# Shaping a nanobody against ribosomal RNA large subunit methyltransferase H

The starting design is a 115-residue nanobody with no reliably predicted position on its target, bacterial ribosomal RNA large subunit methyltransferase H. Every structure here is computed, and every effect on binding is a judgment of a predicted interface rather than a measurement.

Target sequence: MFQSLRIKLIVVGKTKTSYIQQGVDDFLERLSRYAQVEMTVVKPVVKHPEGQILTLEGENLLKKVAPDDYVVALDRKGRQFNSEQFSRFFVECMNKGRSHIAFIIGGQLGLAEDVQQKANMVLSLSAMTFTHDMSRLILLEQIYRAMTILHGEPYHR

Starting nanobody: QLQLVESGGGLVQAGGSMRLSCAASRNIGLYIMGWHRQAPGKQRELVAKILLGYTSYADSVKGRFTISRDNTKNTVYLQMNSLKVEDTAVYYCAALPLSSNTAYWGQGTQVTVSS

In silico complex, binder last:
Amino acid sequence: MFQSLRIKLIVVGKTKTSYIQQGVDDFLERLSRYAQVEMTVVKPVVKHPEGQILTLEGENLLKKVAPDDYVVALDRKGRQFNSEQFSRFFVECMNKGRSHIAFIIGGQLGLAEDVQQKANMVLSLSAMTFTHDMSRLILLEQIYRAMTILHGEPYHR
Amino acid sequence: QLQLVESGGGLVQAGGSMRLSCAASRNIGLYIMGWHRQAPGKQRELVAKILLGYTSYADSVKGRFTISRDNTKNTVYLQMNSLKVEDTAVYYCAALPLSSNTAYWGQGTQVTVSS
Repeated sequence: MFQSLRIKLIVVGKTKTSYIQQGVDDFLERLSRYAQVEMTVVKPVVKHPEGQILTLEGENLLKKVAPDDYVVALDRKGRQFNSEQFSRFFVECMNKGRSHIAFIIGGQLGLAEDVQQKANMVLSLSAMTFTHDMSRLILLEQIYRAMTILHGEPYHR
Repeated sequence: QLQLVESGGGLVQAGGSMRLSCAASRNIGLYIMGWHRQAPGKQRELVAKILLGYTSYADSVKGRFTISRDNTKNTVYLQMNSLKVEDTAVYYCAALPLSSNTAYWGQGTQVTVSS
């Protein structure tokens, strides 16, 4: 198939912190020359026990996954890459015909185990814990860095 | 506004070789470059594609055709070896921006393989 790269971030709730949203918007714009990138927001689940929130948010996240998406769930216990490995991940996806990639980021309570089991891969940004808002920014920055490595453009040292 | 001009087509005997060229009007570094072909009465099919040195081929041409590019000349090539009568088609150069699914197309060049 002769297709460009499509990257979708599926997240729970709008970005609340203004400086984080500014950073998110900046990297989305920078990425627009390398890929078709979008962020899809699902509503947070409120007024339920925490276990039920995780399940319902997980269901809402999975509803935004298309049948041909290669699904990457974010969890700190997932697989870690260095920047060069993350760049190669995108090349391998494109070579294998996986031109649609969906990254899933959970809400404040994290991401349901069932969502992680249904994903094609579980990615860790760090062994440390980040807020779900900060995880969006960090992921987009790392995708941008991976694209600059792939294209031989200055950004990555 | 990217313009693509194919050249190198013509008549060739079965078993022969031919090289197609595609000259681009500007830098092709942010494009997936490809060769497609359309035989009479058939749909246009992807033959080969290249992105940053990574290549992919249709099964029917694998091992016989080689796509390559020269970034200093903004040119993409298709080396076609061991040609068969069924390779007869109009060959099109295509450029797909990395950020869009709307490709730019050349006007095509006829390749005719005679027995």

Each variant is built on and compared with the reference, the best design so far. Residues are numbered sequentially along each chain, without an antibody numbering scheme.

## The CDR1 and CDR3 loops

L30S, in CDR1, underperforms the starting design in silico. It trades a hydrophobic side chain for a small polar one, but neither design docks convincingly, so no particular contact explains the result.

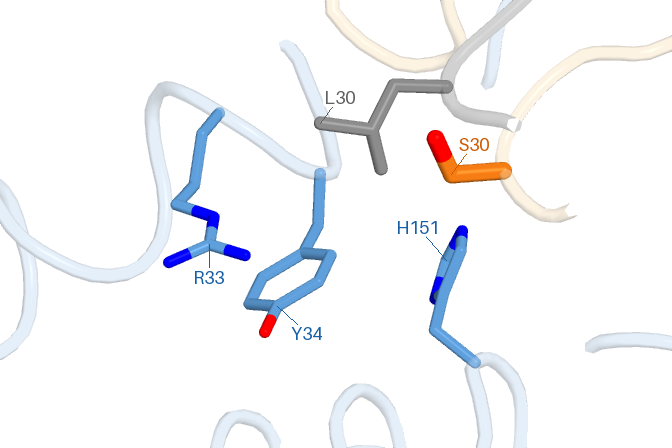
L30S near target R33, Y34 and H151, with the old side chain in gray, the new one in orange and target residues in blue. Only one of the repeated predictions is pictured each time, with dashes for its possible hydrogen bonds; the discussion ignores those that don't recur across predictions.

A94I, at the base of CDR3, is predicted to be damaging. Isoleucine adds branched bulk in place of a methyl group. With the placement uncertain before and after, the cause remains open.

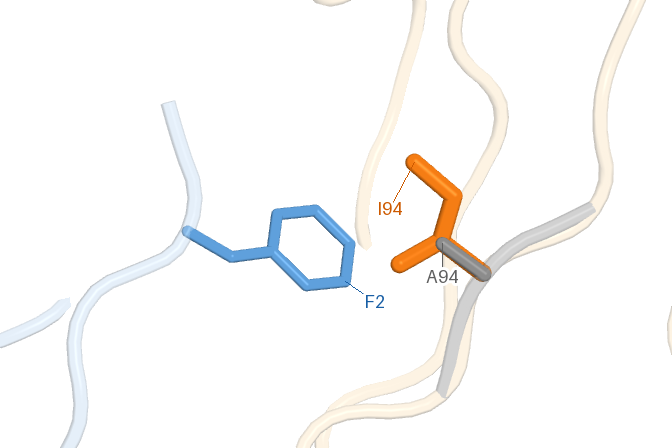
A94I near target F2, with the old binder laid onto the new pose.

P97V, further along CDR3, also underperforms. Valine lifts proline's restraint on the backbone, but there is still no dependable pose to interpret. The starting design remains the reference.

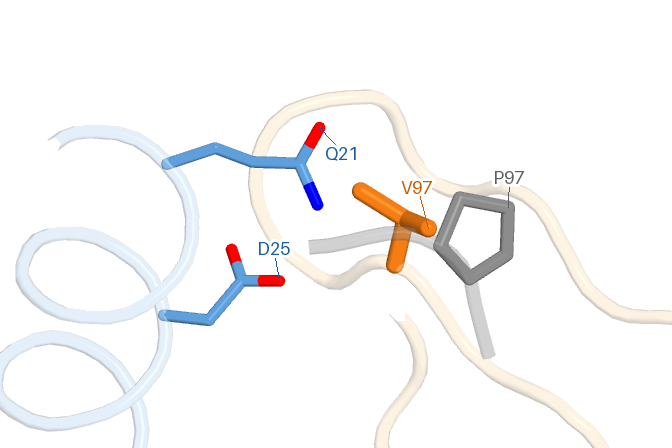
P97V near target Q21 and D25, with the old binder laid onto the new pose.

## The middle of CDR3

S99N is predicted to be advantageous and becomes the reference. The nanobody now has a well-defined pose, in which N99 hydrogen bonds to the backbone of target S32 and rests against target A35. Asparagine's amide reaches further than serine's hydroxyl, which may let it engage the backbone near the end of this target helix.

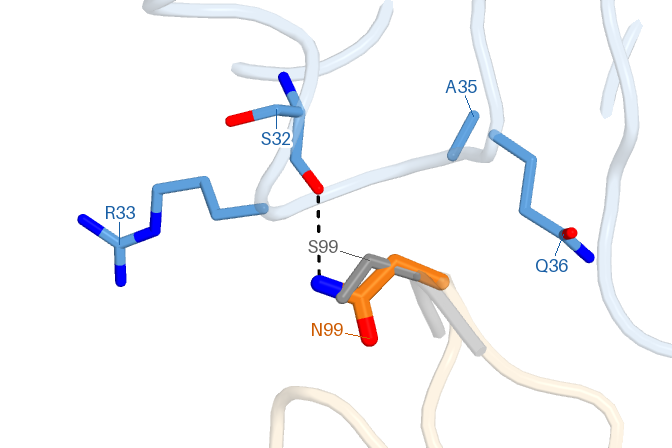
S99N with target S32, R33, A35 and Q36.

N99I underperforms the new reference by a wide margin. Isoleucine is close to asparagine in size, but its side chain cannot hydrogen bond to target S32, and the pose becomes uncertain. Filling the space is apparently not enough.

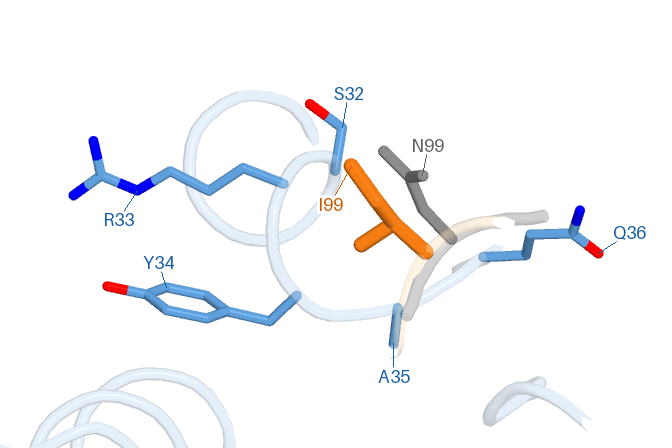
N99I beside target residues S32 through Q36.

N101Y is predicted to be damaging. In the reference, N101 hydrogen bonds to both the backbone and the side chain of target S4. With tyrosine there is no reliable placement, perhaps because the long ring holds its hydroxyl too far out to reproduce those bonds.

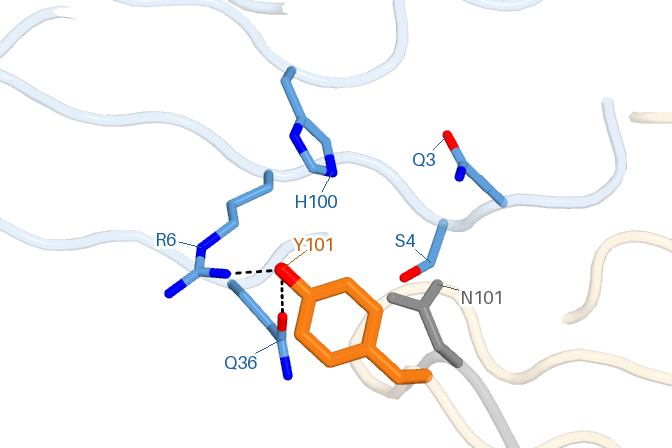
N101Y with target Q3, S4, R6, Q36 and H100.

For N99Y, the predicted damage is severe. The defined pose, with its contacts to target S32 and A35, is lost. Tyrosine can donate a hydrogen bond, so the size and geometry of the donor probably matter as well.

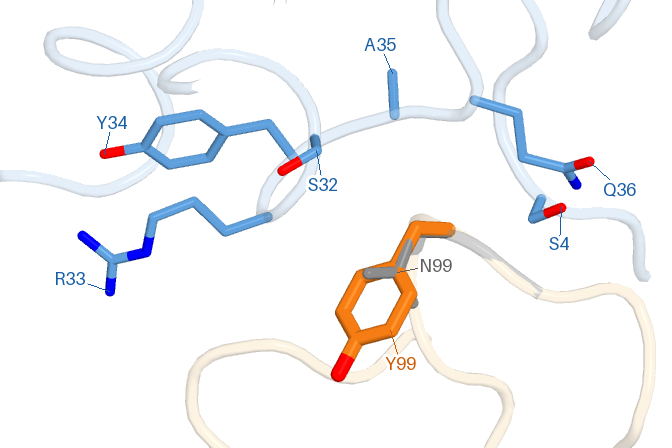
N99Y with target S4 and residues S32 through Q36.

## Around target L150 and H151

L52I, in CDR2, is predicted to be tolerated, leaving the design about level with the reference. Both isomers lie against target L150 and H151, suggesting that this contact is insensitive to where the side chain branches. The reference keeps leucine.

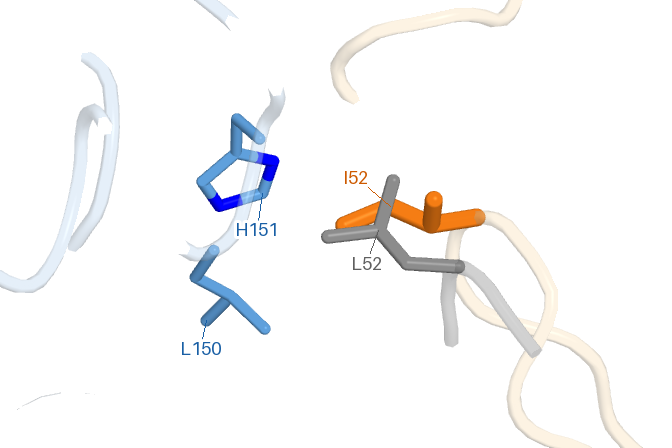
L52I with target L150 and H151.

L98W, in CDR3, outperforms the reference in silico and is carried forward. Leucine touches target Y34 and H151. Tryptophan keeps the H151 contact, trades Y34 for target L5 and M94, and comes with a main-chain hydrogen bond to the backbone of L5. Next door, binder N99 gains contact with target R33. The broad indole ring plausibly spans this largely hydrophobic patch and helps align the two backbones.

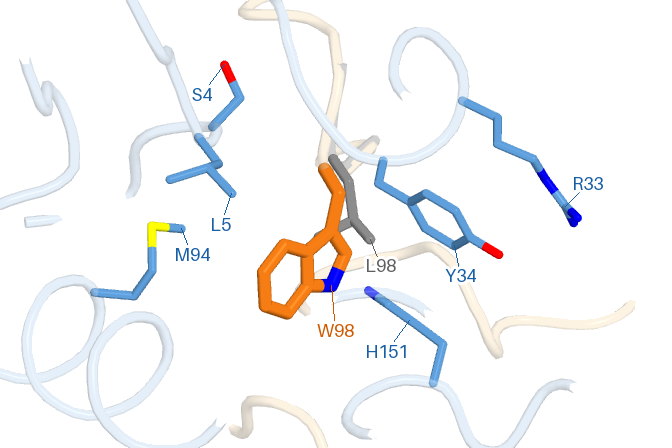
L98W with target S4, L5, R33, Y34, M94 and H151.

## The target's N-terminus and the helix at S32

A94I, now tested alongside N99 and W98, again underperforms. Alanine and isoleucine both contact target F2, but the variant loses the hydrogen bond from binder K49 to the backbone of target M1. The extra bulk may nudge the target's N-terminus out of position.

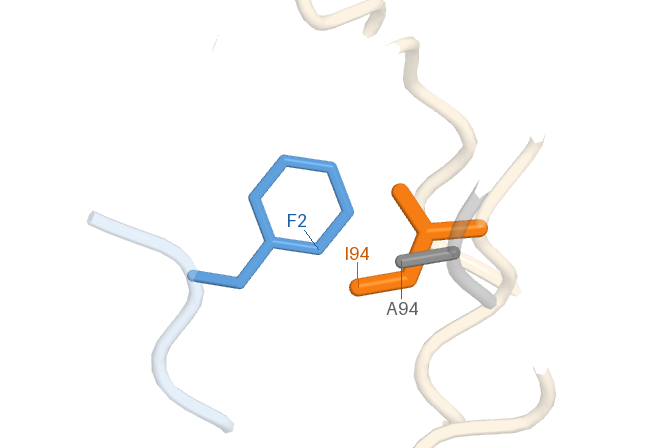
A94I beside target F2.

N99W is predicted to be highly damaging. Asparagine bonds to target S32 and nestles against target R33 and A35, whereas the tryptophan variant cannot be placed with confidence. A large ring seems ill suited to a site that accepts a compact amide.

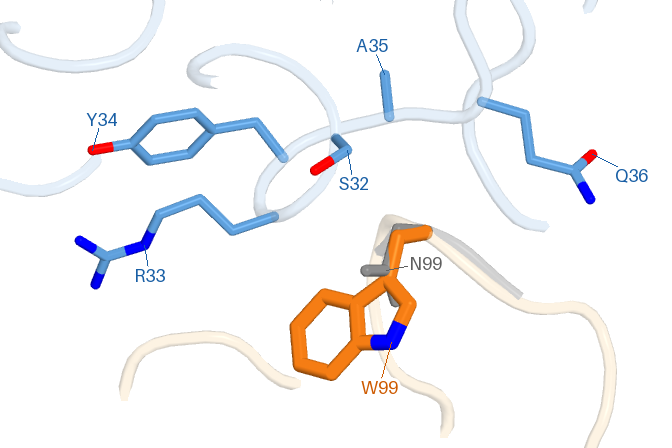
N99W beside target residues S32 through Q36.

I32Q, in CDR1, underperforms in silico. Glutamine preserves the contact with target F2 and adds a hydrogen bond to the backbone of target Q3, while binder W98 reaches target L150. However, binder L46 parts from target F2, binder L52 from target H151, and binder S100 loses its backbone hydrogen bond to target S4. These scattered losses appear to outweigh the gains, and I32 stays.

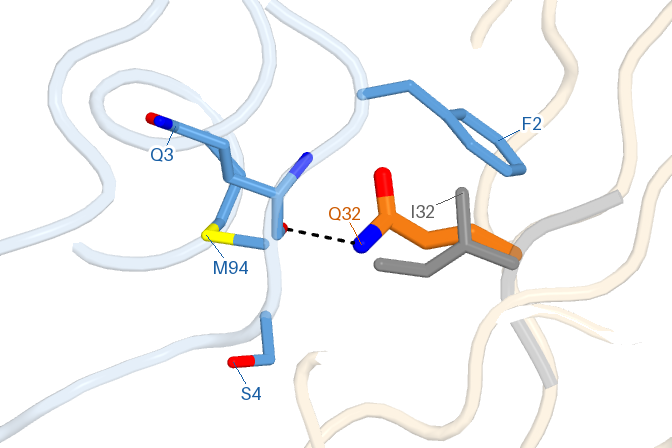
I32Q with target F2, Q3, S4 and M94.

## The target's C-terminal region and the CDR3 contacts

Together, G29R+L52V outperform the reference, and both substitutions are kept. In CDR1, glycine only grazes target H151. Arginine hydrogen bonds to the backbones of target H151 and G152 and lies along target E153, forming a salt bridge with it. In CDR2, the smaller valine retains target L150 but lets go of H151, and binder W98 also picks up L150. The charge pairing is an appealing explanation, but neither substitution is tested alone, so the credit cannot be divided.

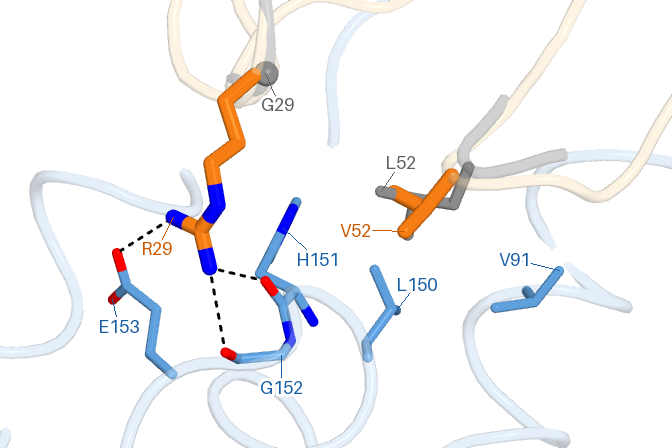
G29R+L52V with target V91, L150, H151, G152 and E153.

W98F is predicted to be damaging. Phenylalanine maintains the backbone hydrogen bond with target L5 and the contacts with target M94 and H151. It gains target Y34 but no longer packs against L5 or L150. As with leucine, a smaller side chain seems to cover this patch less well than tryptophan.

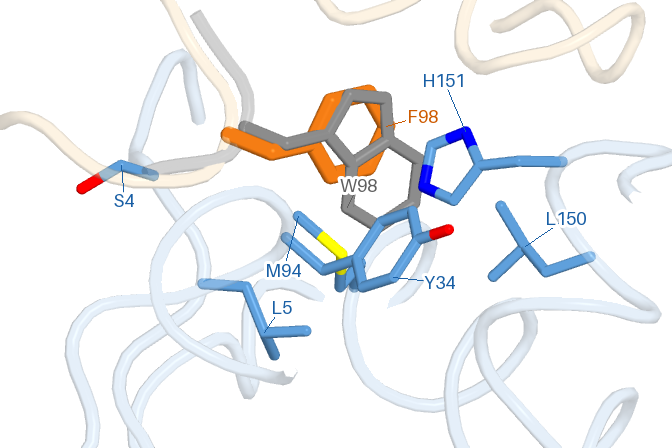
W98F with target S4, L5, Y34, M94, L150 and H151.

The CDR3 pair N99F+S100A underperforms sharply. It removes both the amide that bonds to target S32 and the hydroxyl of a serine that brushes target S4, leaving no trustworthy pose. The result resembles the other replacements of N99, although S100A may contribute too.

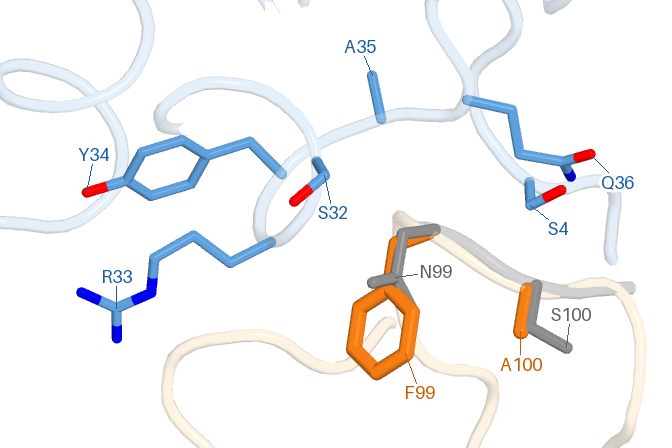
N99F+S100A with target S4 and residues S32 through Q36.

## The CDR2 edge and the leucines of CDR1 and CDR3

T55P, in CDR2, is predicted to be advantageous and joins the reference. Threonine makes no consistent contact, and proline only skims target N95, so direct contact explains little. Elsewhere, binder Y54 gains packing against target L150, and binder W98 against target Y34. Proline may restrict the loop to a shape that seats these rings better.

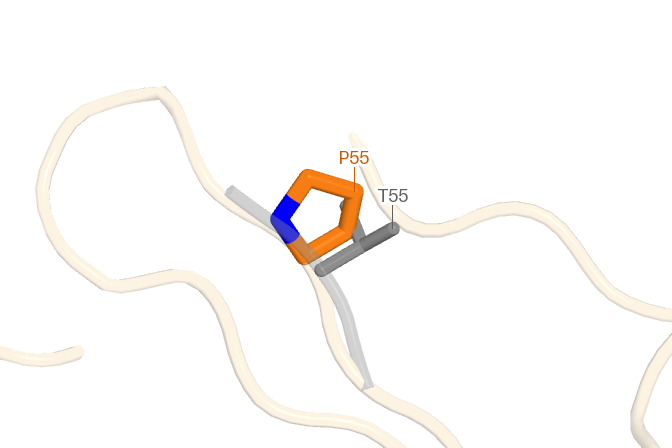
T55P, with no target residue close enough to be drawn.

L30V+L96R, in CDR1 and CDR3 respectively, is predicted to be strongly damaging. In the reference, L30 sits against target Y34 and H151, and L96 lies along target F2, Q3 and S4. The variant has no well-defined pose. Shortening one leucine could loosen the packing, and replacing the other could put a charge in an unsuitable place, but the effects cannot be separated.

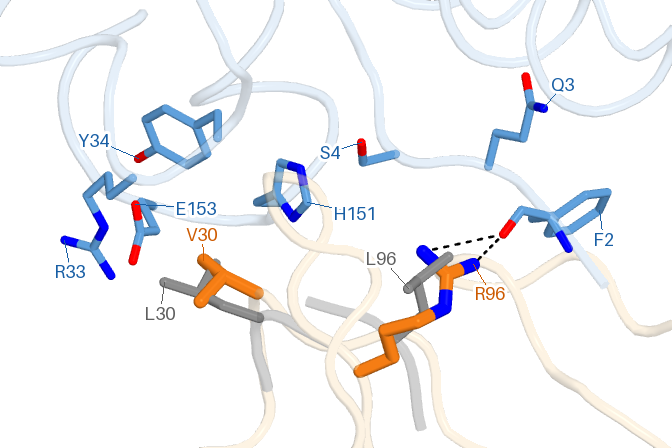
L30V+L96R with target F2, Q3, S4, R33, Y34, H151 and E153.

## The interface as a whole

The best design carries G29R+L52V+T55P+L98W+S99N. It far outperforms the start in silico, and its interface is predicted with confidence.

Final nanobody: QLQLVESGGGLVQAGGSMRLSCAASRNIRLYIMGWHRQAPGKQRELVAKILVGYPSYADSVKGRFTISRDNTKNTVYLQMNSLKVEDTAVYYCAALPWNSNTAYWGQGTQVTVSS

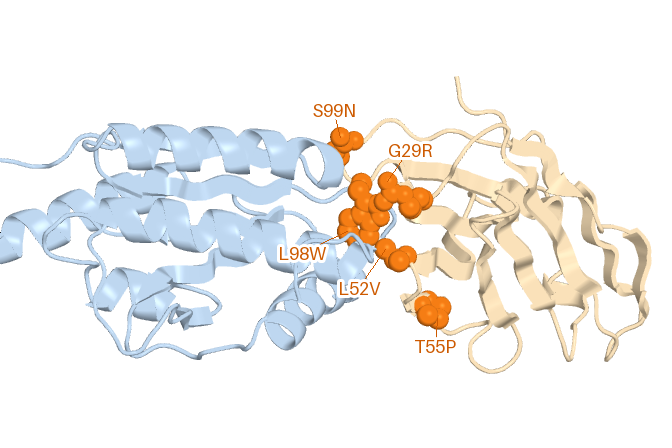
The final complex, with the target in pale blue, the binder in pale orange and side chains that differ from the start as orange spheres.

The predictions favor a CDR3 that combines hydrophobic coverage with compact polar groups. Binder position 98 does best with tryptophan, which spans target L5, Y34, M94, L150 and H151 while pairing with the backbone of L5. Asparagine is favored at 99, for the backbone of target S32, and at 101, for target S4.

Target F2 is surrounded by binder I32, K49, A94 and L96, along with framework residues H36 and L46. Here the predictions prefer a small side chain at 94 and a nonpolar one at 32. In CDR2, L51, V52 and Y54 together cover target V91, M94, L150 and H151, with some latitude among aliphatic side chains at 52, and proline is preferred to threonine at 55. In CDR1, L30 supplies hydrophobic packing and R29 pairs with target E153, though the arginine is supported only in combination with V52.

Above all, the predictions argue against hydrophobic or aromatic side chains at binder position 99, and against shortening L30 while placing arginine at 96. They also disfavor a smaller ring at 98, tyrosine at 101, and a new hydrogen bond that comes at the expense of surrounding contacts.